The starting design is an antibody Fv whose heavy and light chains sit together on a mostly helical face of the target, an anti-sigma factor antagonist from Micromonosporaceae. Nothing here has been measured: every structure and every effect on binding is a prediction.

The target sequence: MKLSLEVRPGRDCTIVRVGGIVDLVTEPDLRECLQRVMHDGARCIVLDLAGVPKLDSSGLGAIVSTFKLLQQRGGRLCLVSVQPSVRNVFLLTSVDRLLGIYDSVEAAEEDVARELR

The starting design: VH: EVQLVESGGGLVQPGGSLKLSCAASGFTDSFVVMNWVRQAPGKGLEWVARIVSIAGIVDTYYADSVKDRFTISRDDSKNTAYLQMNNLKTEDTAVYYCARFSFTYEEIALYWGQGTLVTVSS VL: QTVVTQEPSLTVSPGGTVTLTCGSSTGSVGQDYVPNWVQQKPGQAPRGLIGSTSDRFSGTPARFSGSLLGGKAALTLSGVQPEDEAEYYCLLENSFNGVFGGGTKLTVL

This is the structural model for those sequences.
């Protein structure tokens, strides 16, 4: 199946809204989308996961790889609206310690604005 | 077939050192979340340490009771995790298990090895 | 320092229903901690039963179910079998560490 991927500009970030299950079959589409956003100059990405009910190790790898690429460029990856089942994957893998996880796009953007000051 | 095999246990005097190994096979995950858990004779399970290896990033975590004495590490080429135990105490006597999460589309699972015995005694 | 509390022992008749509970002295089970359930029979290695509150691991019989109940993690066995006699550990995990409960010894009489 195919992911729903919607890209829009935010205040200081590019917002990518994801819909669907992120797994071995679908994560290449997410990875390609994020790479294109970065190629277009985004240094802060807010990944909105409200529409993601499930994420496996392949999906996690795509997210962590994007984090590494942004970090190398002095950028940020923020995750928002994480569903409980996906949040548990982040906790059990300790990945939430690497990534900024927020309740909303607004919370993520406020934290980014604070860092820019 | 998923398999975890611990090795390296044995008898050691207090203040001594041992290095445990956990060889993994059959896992299809693109990352590693591995824990060491111990069980003293007649007692319950106690979490000891965790190593996370995802997309070239490696993080480690330790129980307070072993912090600064134990070091968890991993050799990716051998798909093997290690527990270096230094300055061993009698209270470290236990069966040591490795336990590894699997996160696939089909399942979340926590697999266990059969354990290796460490005895710390004069 | 977090203490994870389980009933020390419970008894159930074959075919009966029993619920084991798991509470934390700090934090919220289900939000601050991800509960997992582990079975151990005498002389054997532990076996994962349920992770992420309610997800049965591969090979876990359908009579085992996990949930949250009154701020605690709960493991419910419906239609208990004699082979279910074992010690059951609750493991509460967050991104830093895990903490095991003391275990519940389940006796099937």
């Amino acid at each position: 199946m195919k992911l729903s991927l919607e890209v829009r500009p935010g205040r200081d970030c590019t917002i990518v809204r994801v819909g669907g299950i992120v797994d071995l079959v679908t994560e290449p589409d997410l990875r390609e989308c994020l790479q294109r956003v970065m190629h277009d100059g985004a240094r802060c990405i807010v990944l909105d996961l409200a529409g993601v009910p499930k994420l496996d190790s392949s999906g996690l790898g795509a997210i962590v790889s994007t984090f590494k690429l942004l970090q190398q460029r002095g950028g940020r990856l923020c995750l928002v609206s994480v569903q409980p089942s996906v949040r548990n994957v982040f906790l059990l893998t300790s990945v939430d310690r690497l990534l900024g996880i927020y309740d909303s796009v607004e919370a993520a953007e406020e934290d980014v604005a604070r860092e820019l000051r | 077939e998923v398999q975890l095999v611990e090795s390296g246990g044995g008898l050691v005097q207090p203040g001594g050192s041992l290095k445990l190994s956990c060889a993994a096979s059959g896992f299809t995950d693109s990352f590693v979340v591995m824990n060491w858990v111990r069980q003293a004779p007649g007692k319950g399970l106690e979490w000891v340490a965790r190593i996370v290896s995802i997309a070239g990033i490696v993080d480690t975590y330790y129980a307070d009771s072993v912090k600064d004495r134990f070091t968890i590490s991993r050799d990716d080429s051998k798909n093997t995790a290690y527990l270096q135990m230094n300055n061993l105490k009698t209270e470290d006597t236990a069966v040591y298990y490795c336990a590894r999460f699997s996160f696939t589309y089909e399942e979340i699972a926590l697999y266990w090895g059969q354990g290796t015995l460490v005895t710390v005694s004069s | 320092q977090t203490v994870v509390t389980q009933e020390p022992s419970l008894t159930v008749s074959p075919g009966g229903t029993v619920t084991l509970t798991c509470g934390s002295s700090t934090g919220s089970v289900g939000q601050d901690y991800v509960p997992n359930w582990v079975q151990q029979k005498p002389g054997q290695a532990p076996r994962g039963l349920i992770g992420s509150t309610s997800d049965r691991f591969s090979g876990t019989p359908a009579r085992f179910s996990g949930s949250l109940l009154g701020g605690k993690a709960a493991l419910t066995l419906s239609g208990v079998q004699p082979e279910d006699e074992a010690e059951y550990y609750c493991l509460l995990e967050n991104s830093f560490n895990g903490v095991f409960g003391g275990g519940t010894k389940l006796t099937v009489l």

Numbering runs sequentially along each chain and follows no antibody scheme. Binder residues are marked heavy or light, and all others belong to the target.

At the center of the site, target L92 and T93 are surrounded by heavy F31, V33, V52, F101 and F103, along with light V34 and E93. The second heavy-chain loop lies against the helix carrying target V64, F67 and K68, while heavy Y105 reaches out to target I21, D23 and K54. The light chain adds hydrogen bonds to target R87, N88, S94 and D96.

A script picks the swaps. Each mutant is built on the template, meaning the best design so far, and is compared with it.

If the binder takes N to Q at light position 94, its complex with the target is predicted to form less readily. Both amides only graze target L91, so the local contacts don't explain the drop. Across the interface, heavy D29 loses its hydrogen bond to target S57, though that may not be the cause. The starting design remains the template.

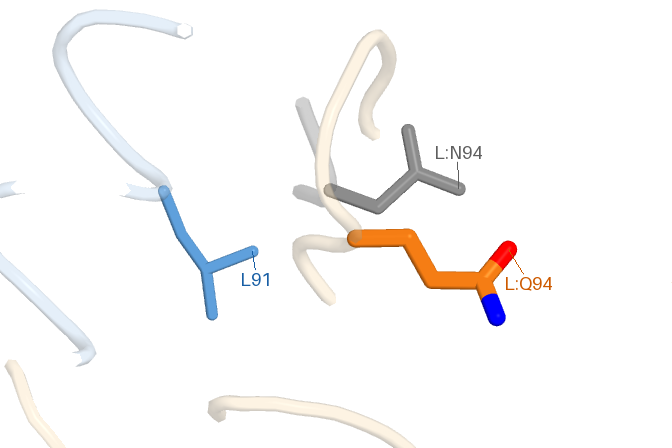
N to Q at light position 94 beside target L91, with the old side chain in gray, the new one in orange and the target in blue. Throughout, dashed lines are the polar contacts of just the one model drawn; the text goes by what most predictions agree on, which may be fewer bonds.

Predicted affinity for V to L at light position 34 is compromised. Leucine rests against target N88, L91 and L92 just as valine does, but the hydrogen bond from light S52 to target N88 disappears. The longer side chain may disturb that polar pairing without reaching anything new. Valine stays.

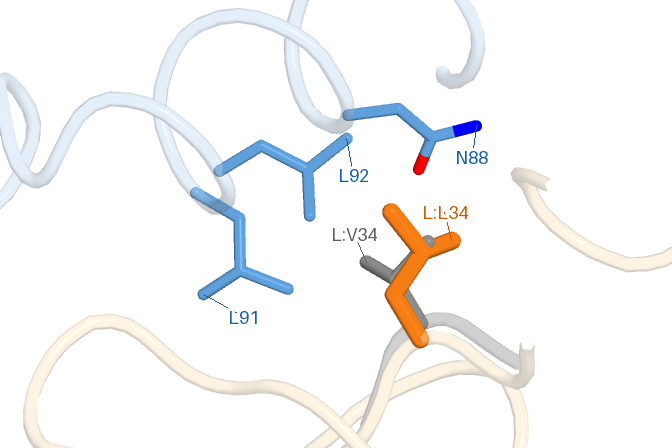
V to L at light position 34, with target N88, L91 and L92.

Pairing V to I at heavy position 33 with F to K at heavy position 103 is likely to be highly detrimental to binding. In the template, heavy V33 touches target T93, and heavy F103 covers target V89, L92 and T93. The mutant cannot be placed reliably, so its contacts are unknown. Burying a charge in this largely nonpolar patch could be costly, as could crowding at heavy position 33. Neither swap is kept.

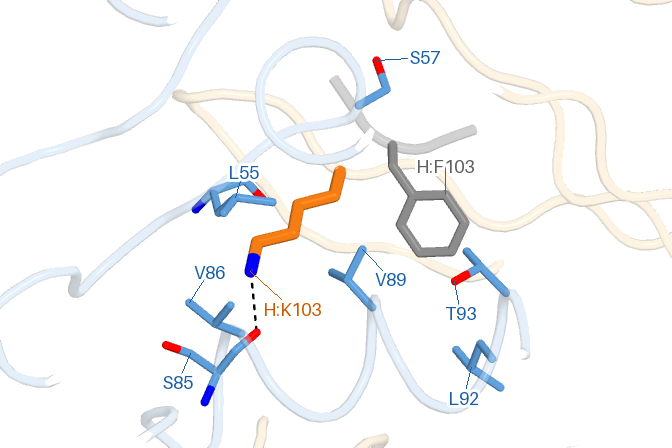
F to K at heavy position 103, with target residues including S57, V89, L92 and T93.

G to E at light position 30 plus S to W at light position 95 gets a short annotation: probably a much worse binder. Beforehand, light G30 skims target R87, while light S95 makes a backbone hydrogen bond with target S94 and also bonds to D96. Afterward there is no trustworthy pose to inspect. Tryptophan lacks serine's hydroxyl and needs far more room, but losing a flexible glycine could also hurt. Both swaps are dropped.

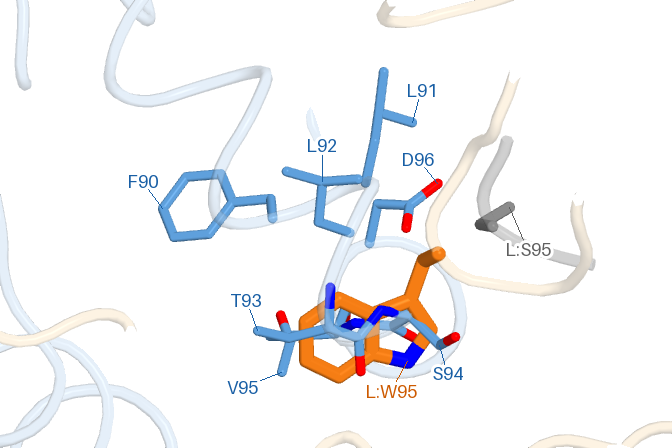
S to W at light position 95, laid onto the template's pose beside target F90 through D96.

A to E at heavy position 55, when placed in the template, shifts predicted binding favorably. Alanine touches target V64 and has a backbone hydrogen bond with K68. Glutamate keeps both and extends to target G61, although heavy F103 slips off target V89. Covering more of the helix may account for the gain. The negative charge could also suit the nearby lysine, but no salt bridge is seen. This mutant becomes the template.

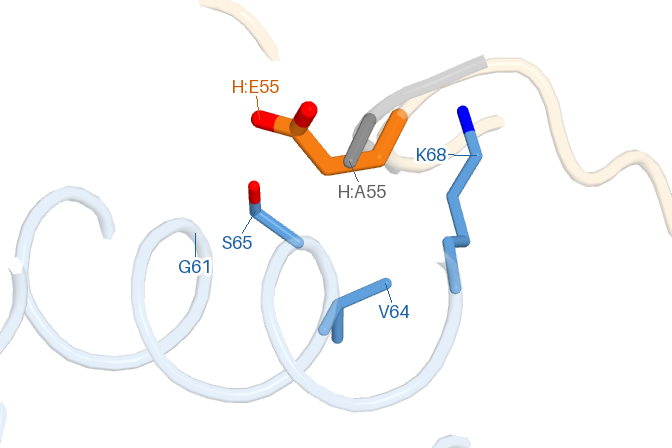
A to E at heavy position 55, with target G61, V64, S65 and K68.

Here's my read on T to S at heavy position 104: probably no real difference in predicted affinity. Either residue only brushes target D56, so threonine's extra methyl group seems to do little. Heavy F103 regains target V89 without a clear benefit, and the template is unchanged.

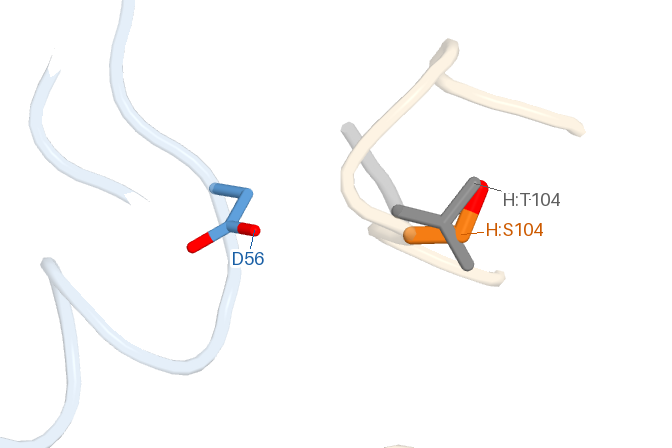
T to S at heavy position 104, with target D56.

If the binder takes E to F at light position 93, the complex is expected to form more readily. Both side chains lie against target L92, but a leucine offers nothing to compensate a carboxylate for the water it gives up. A nonpolar ring is plausibly the better neighbor. Heavy F103 also returns to target V89, while light S95 loses its packing against target S94. The phenylalanine joins heavy E55 in the template.

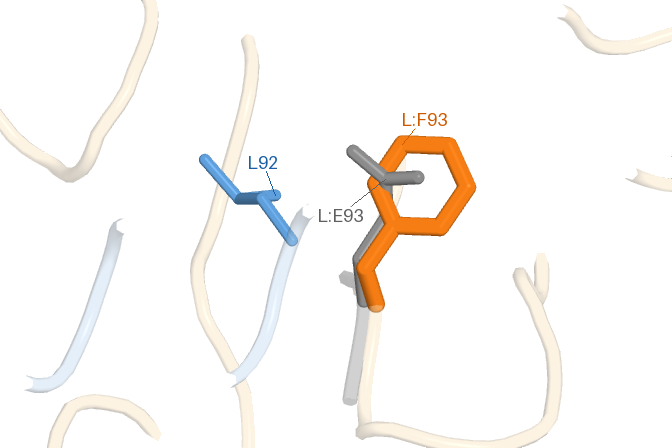
E to F at light position 93, with target L92.

Modelled affinity is compromised by F to N at heavy position 101 together with F to L at light position 93. Both phenylalanines touch target L92 in the template. The new leucine still does, whereas the asparagine has no lasting contact with the target, and heavy I54 picks up target T93. Thinner nonpolar cover around target L92 is a reasonable explanation, though this mutant cannot separate the swaps. Both rings stay.

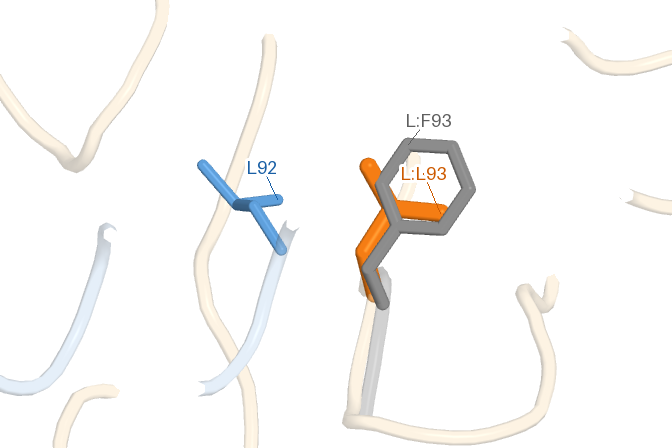
F to L at light position 93, with target L92.

Combining F to V at heavy position 31 with F to T at light position 96 is likely beneficial for binding, relative to the template. The valine holds on to target S57 and L60 but lets go of T93, and the threonine still rests on target R97. Light S95 gains contact with target L91, while hydrogen bonds vanish between heavy D29 and target S57 and between heavy Y61 and target R97. Smaller side chains may let the loops settle more comfortably, but the contacts offer no clear explanation. The swaps enter the template together, and neither can claim the credit alone.

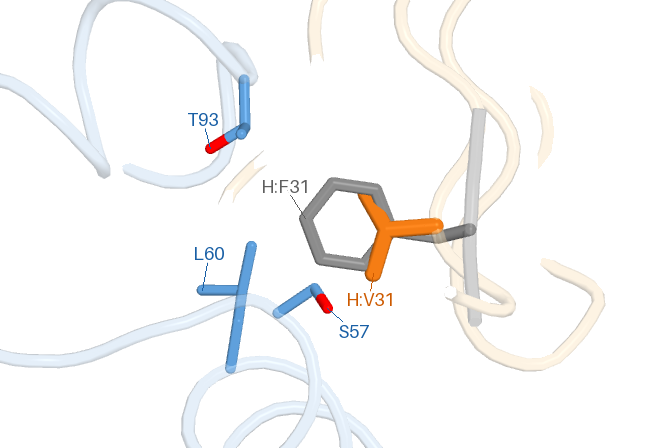
F to V at heavy position 31, with target S57, L60 and T93.

My note on D to T at heavy position 29 reads: probably a neutral change for binding. Threonine keeps aspartate's contact with target S57 and adds a hydrogen bond to it, and heavy Y105 gains a backbone hydrogen bond with target D56. Meanwhile, heavy V31 leaves target L60 and light S52 loses its bond to target N88. The gains and losses may cancel, and aspartate stays.

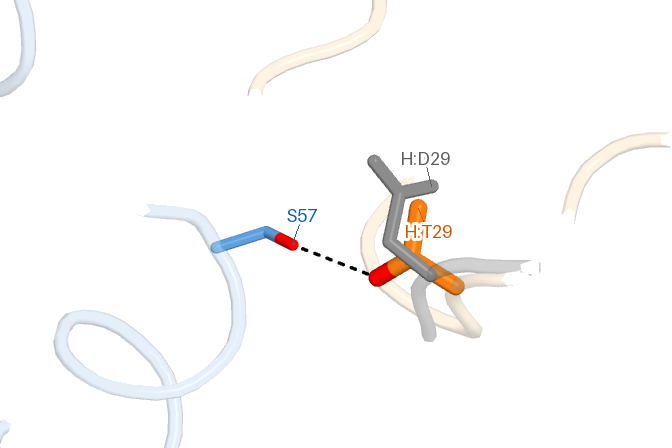
D to T at heavy position 29, with target S57.

Placed in the template, Y to M at heavy position 105 leaves predicted binding about where it was. Tyrosine here touches target I21 and has a backbone hydrogen bond with K54. Flexible methionine keeps those and also lies along target D23, K54 and D56, while heavy F103 loses a backbone hydrogen bond with target S57. Nonpolar contact with charged residues may simply be worth little. The template keeps its tyrosine.

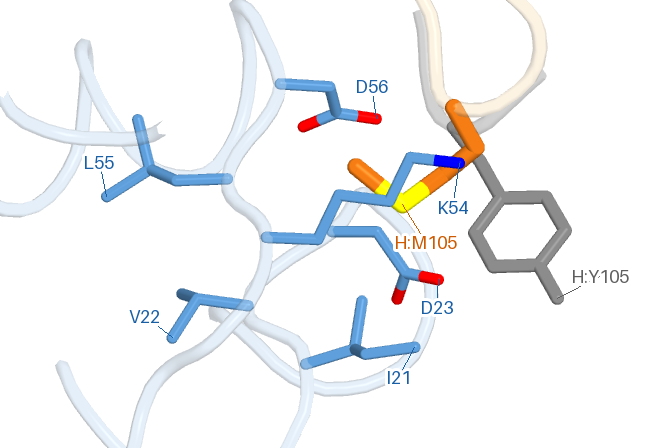
Y to M at heavy position 105, with target I21 through D23 and K54 through D56.

My read on T to K at heavy position 104 is that computed affinity hardly moves. Lysine brushes target S57 as well as D56, but forms no salt bridge with the aspartate. Heavy Y105 gains contact with target D56, while hydrogen bonds to target K54, S57 and N88 drop away elsewhere. Bringing opposite charges near each other is apparently not enough, and the swap is left out.

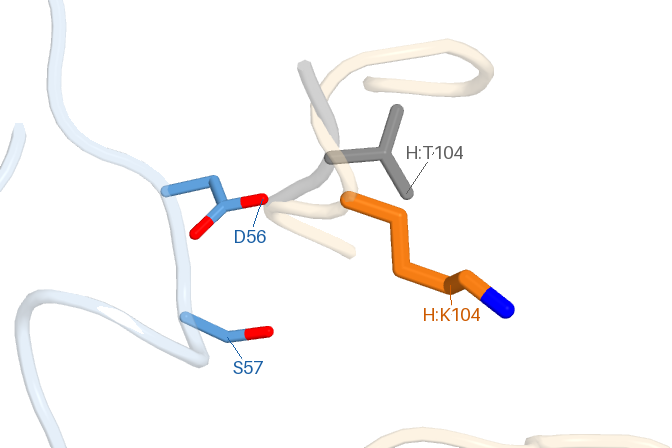
T to K at heavy position 104, with target D56 and S57.

If the binder takes D to Y at heavy position 59, the complex is predicted to form about as readily. The ring settles against target L98, which aspartate scarcely reaches, but heavy I57 loses touch with target F67. This looks like trading one nonpolar contact for another, and the template stands.

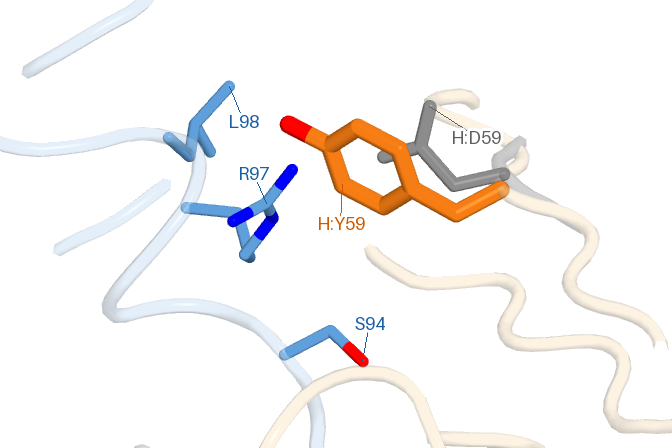
D to Y at heavy position 59, with target S94, R97 and L98.

Expected affinity is essentially unaltered by V to L at heavy position 52 together with F to S at heavy position 103. Leucine meets target S94 and V95 where valine meets T93. Serine preserves the backbone hydrogen bonding with target S57 but gives up the ring's packing against S57, V89, L92 and T93. Heavy F101 now reaches target T93, and heavy R50 bonds to the backbone of target L91 and L92, while other contacts with target I21, S57 and L60 are lost. The neighbors may be compensating for the missing ring, which is dispensable at least in this pairing. Neither swap is carried forward.

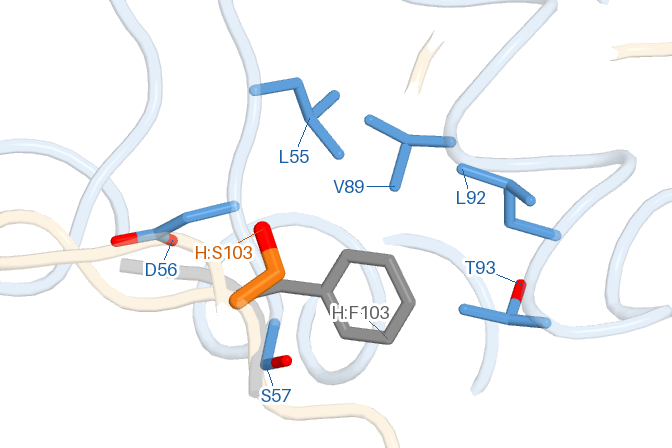
F to S at heavy position 103, with target residues including S57, V89, L92 and T93.

G to K at heavy position 56 is likely neutral for binding. Both residues make only glancing contact with target K68, and nothing changes elsewhere. The lysine presumably finds room in solvent, clear of the target's positive charge. Glycine remains.

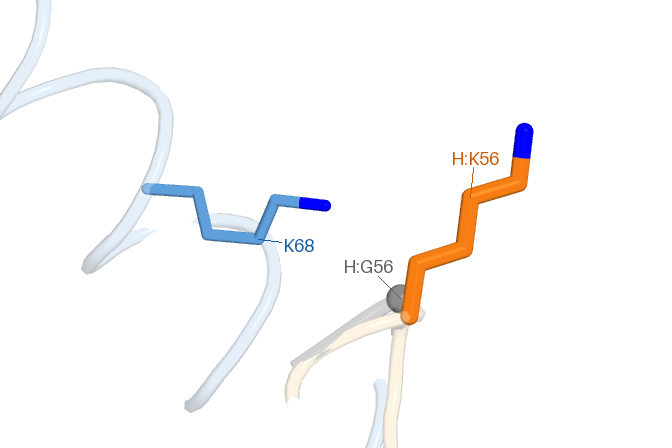
G to K at heavy position 56, with target K68.

The annotation for Q to T at light position 31 plus F to L at light position 93 is: probably an equally good binder. Threonine retains the backbone hydrogen bond with target R87, leucine retains the contact with target L92, and light S95 packs against target S94 again. Since leucine is tolerated here, the earlier loss with this same swap more plausibly comes from its partner, heavy N101, although neither is tested alone. The template does not change.

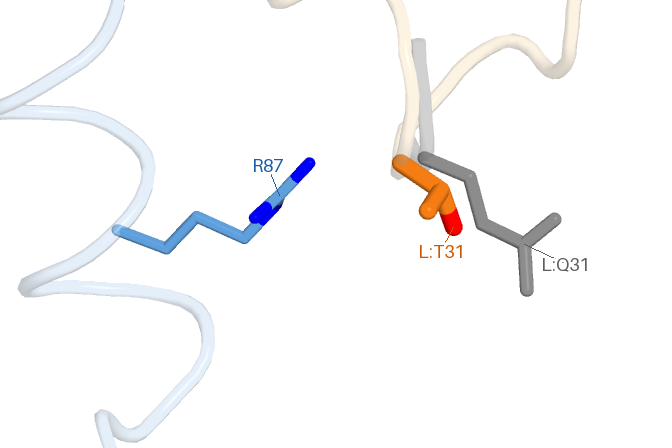
Q to T at light position 31, with target R87.

D to Q at light position 32, when placed in the template, leaves modelled binding much as it was. Aspartate barely reaches target R87, and glutamine has no consistent partner. Removing the charge at so little cost suggests there is no important salt bridge here. The swap is not kept.

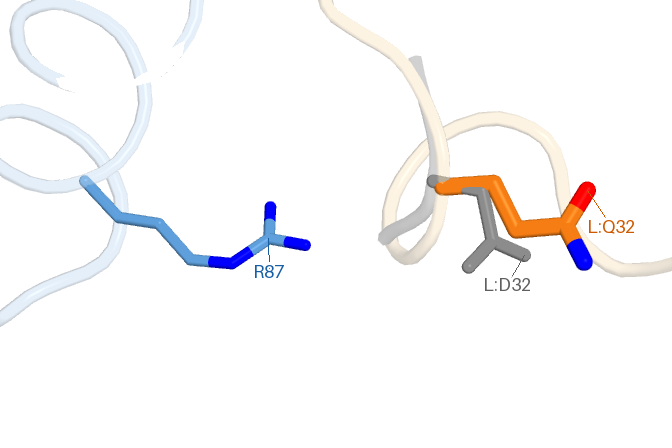
D to Q at light position 32, with target R87.

The best design overall carries F to V at heavy position 31, A to E at heavy position 55, E to F at light position 93 and F to T at light position 96. It is predicted to bind far better than the start, and its interface is modelled with confidence.

Its sequence: VH: EVQLVESGGGLVQPGGSLKLSCAASGFTDSVVVMNWVRQAPGKGLEWVARIVSIEGIVDTYYADSVKDRFTISRDDSKNTAYLQMNNLKTEDTAVYYCARFSFTYEEIALYWGQGTLVTVSS VL: QTVVTQEPSLTVSPGGTVTLTCGSSTGSVGQDYVPNWVQQKPGQAPRGLIGSTSDRFSGTPARFSGSLLGGKAALTLSGVQPEDEAEYYCLLFNSTNGVFGGGTKLTVL

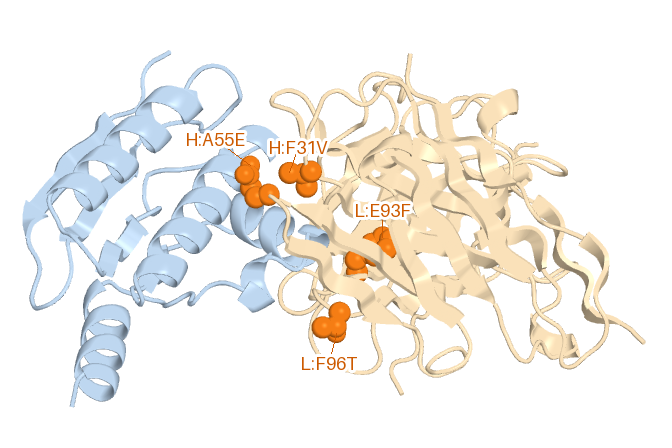
The whole final complex, with the target in pale blue, the binder in pale orange and the side chains that differ from the start as orange spheres.

So what does this target want? The predictions favor nonpolar cover around target L92: phenylalanine over glutamate at light position 93, where leucine may also serve, phenylalanine at heavy position 101, and valine over leucine at light position 34. Along the helix from target G61 to K68, they favor glutamate over alanine at heavy position 55, between the nonpolar heavy I54 and I57. They also prefer the smaller heavy V31 and light T96, as a pair, to phenylalanines.

The predictions argue for keeping light N94, and for the small light G30 and S95, the latter hydrogen bonding at target S94 and D96. The clearest things to avoid are lysine at heavy position 103 with isoleucine at heavy position 33, and tryptophan at light position 95 with glutamate at light position 30. The swaps tried at heavy positions 29, 56, 59, 104 and 105 and light position 32 make little predicted difference, so an added contact or a nearby charge at those positions is no guarantee of a gain.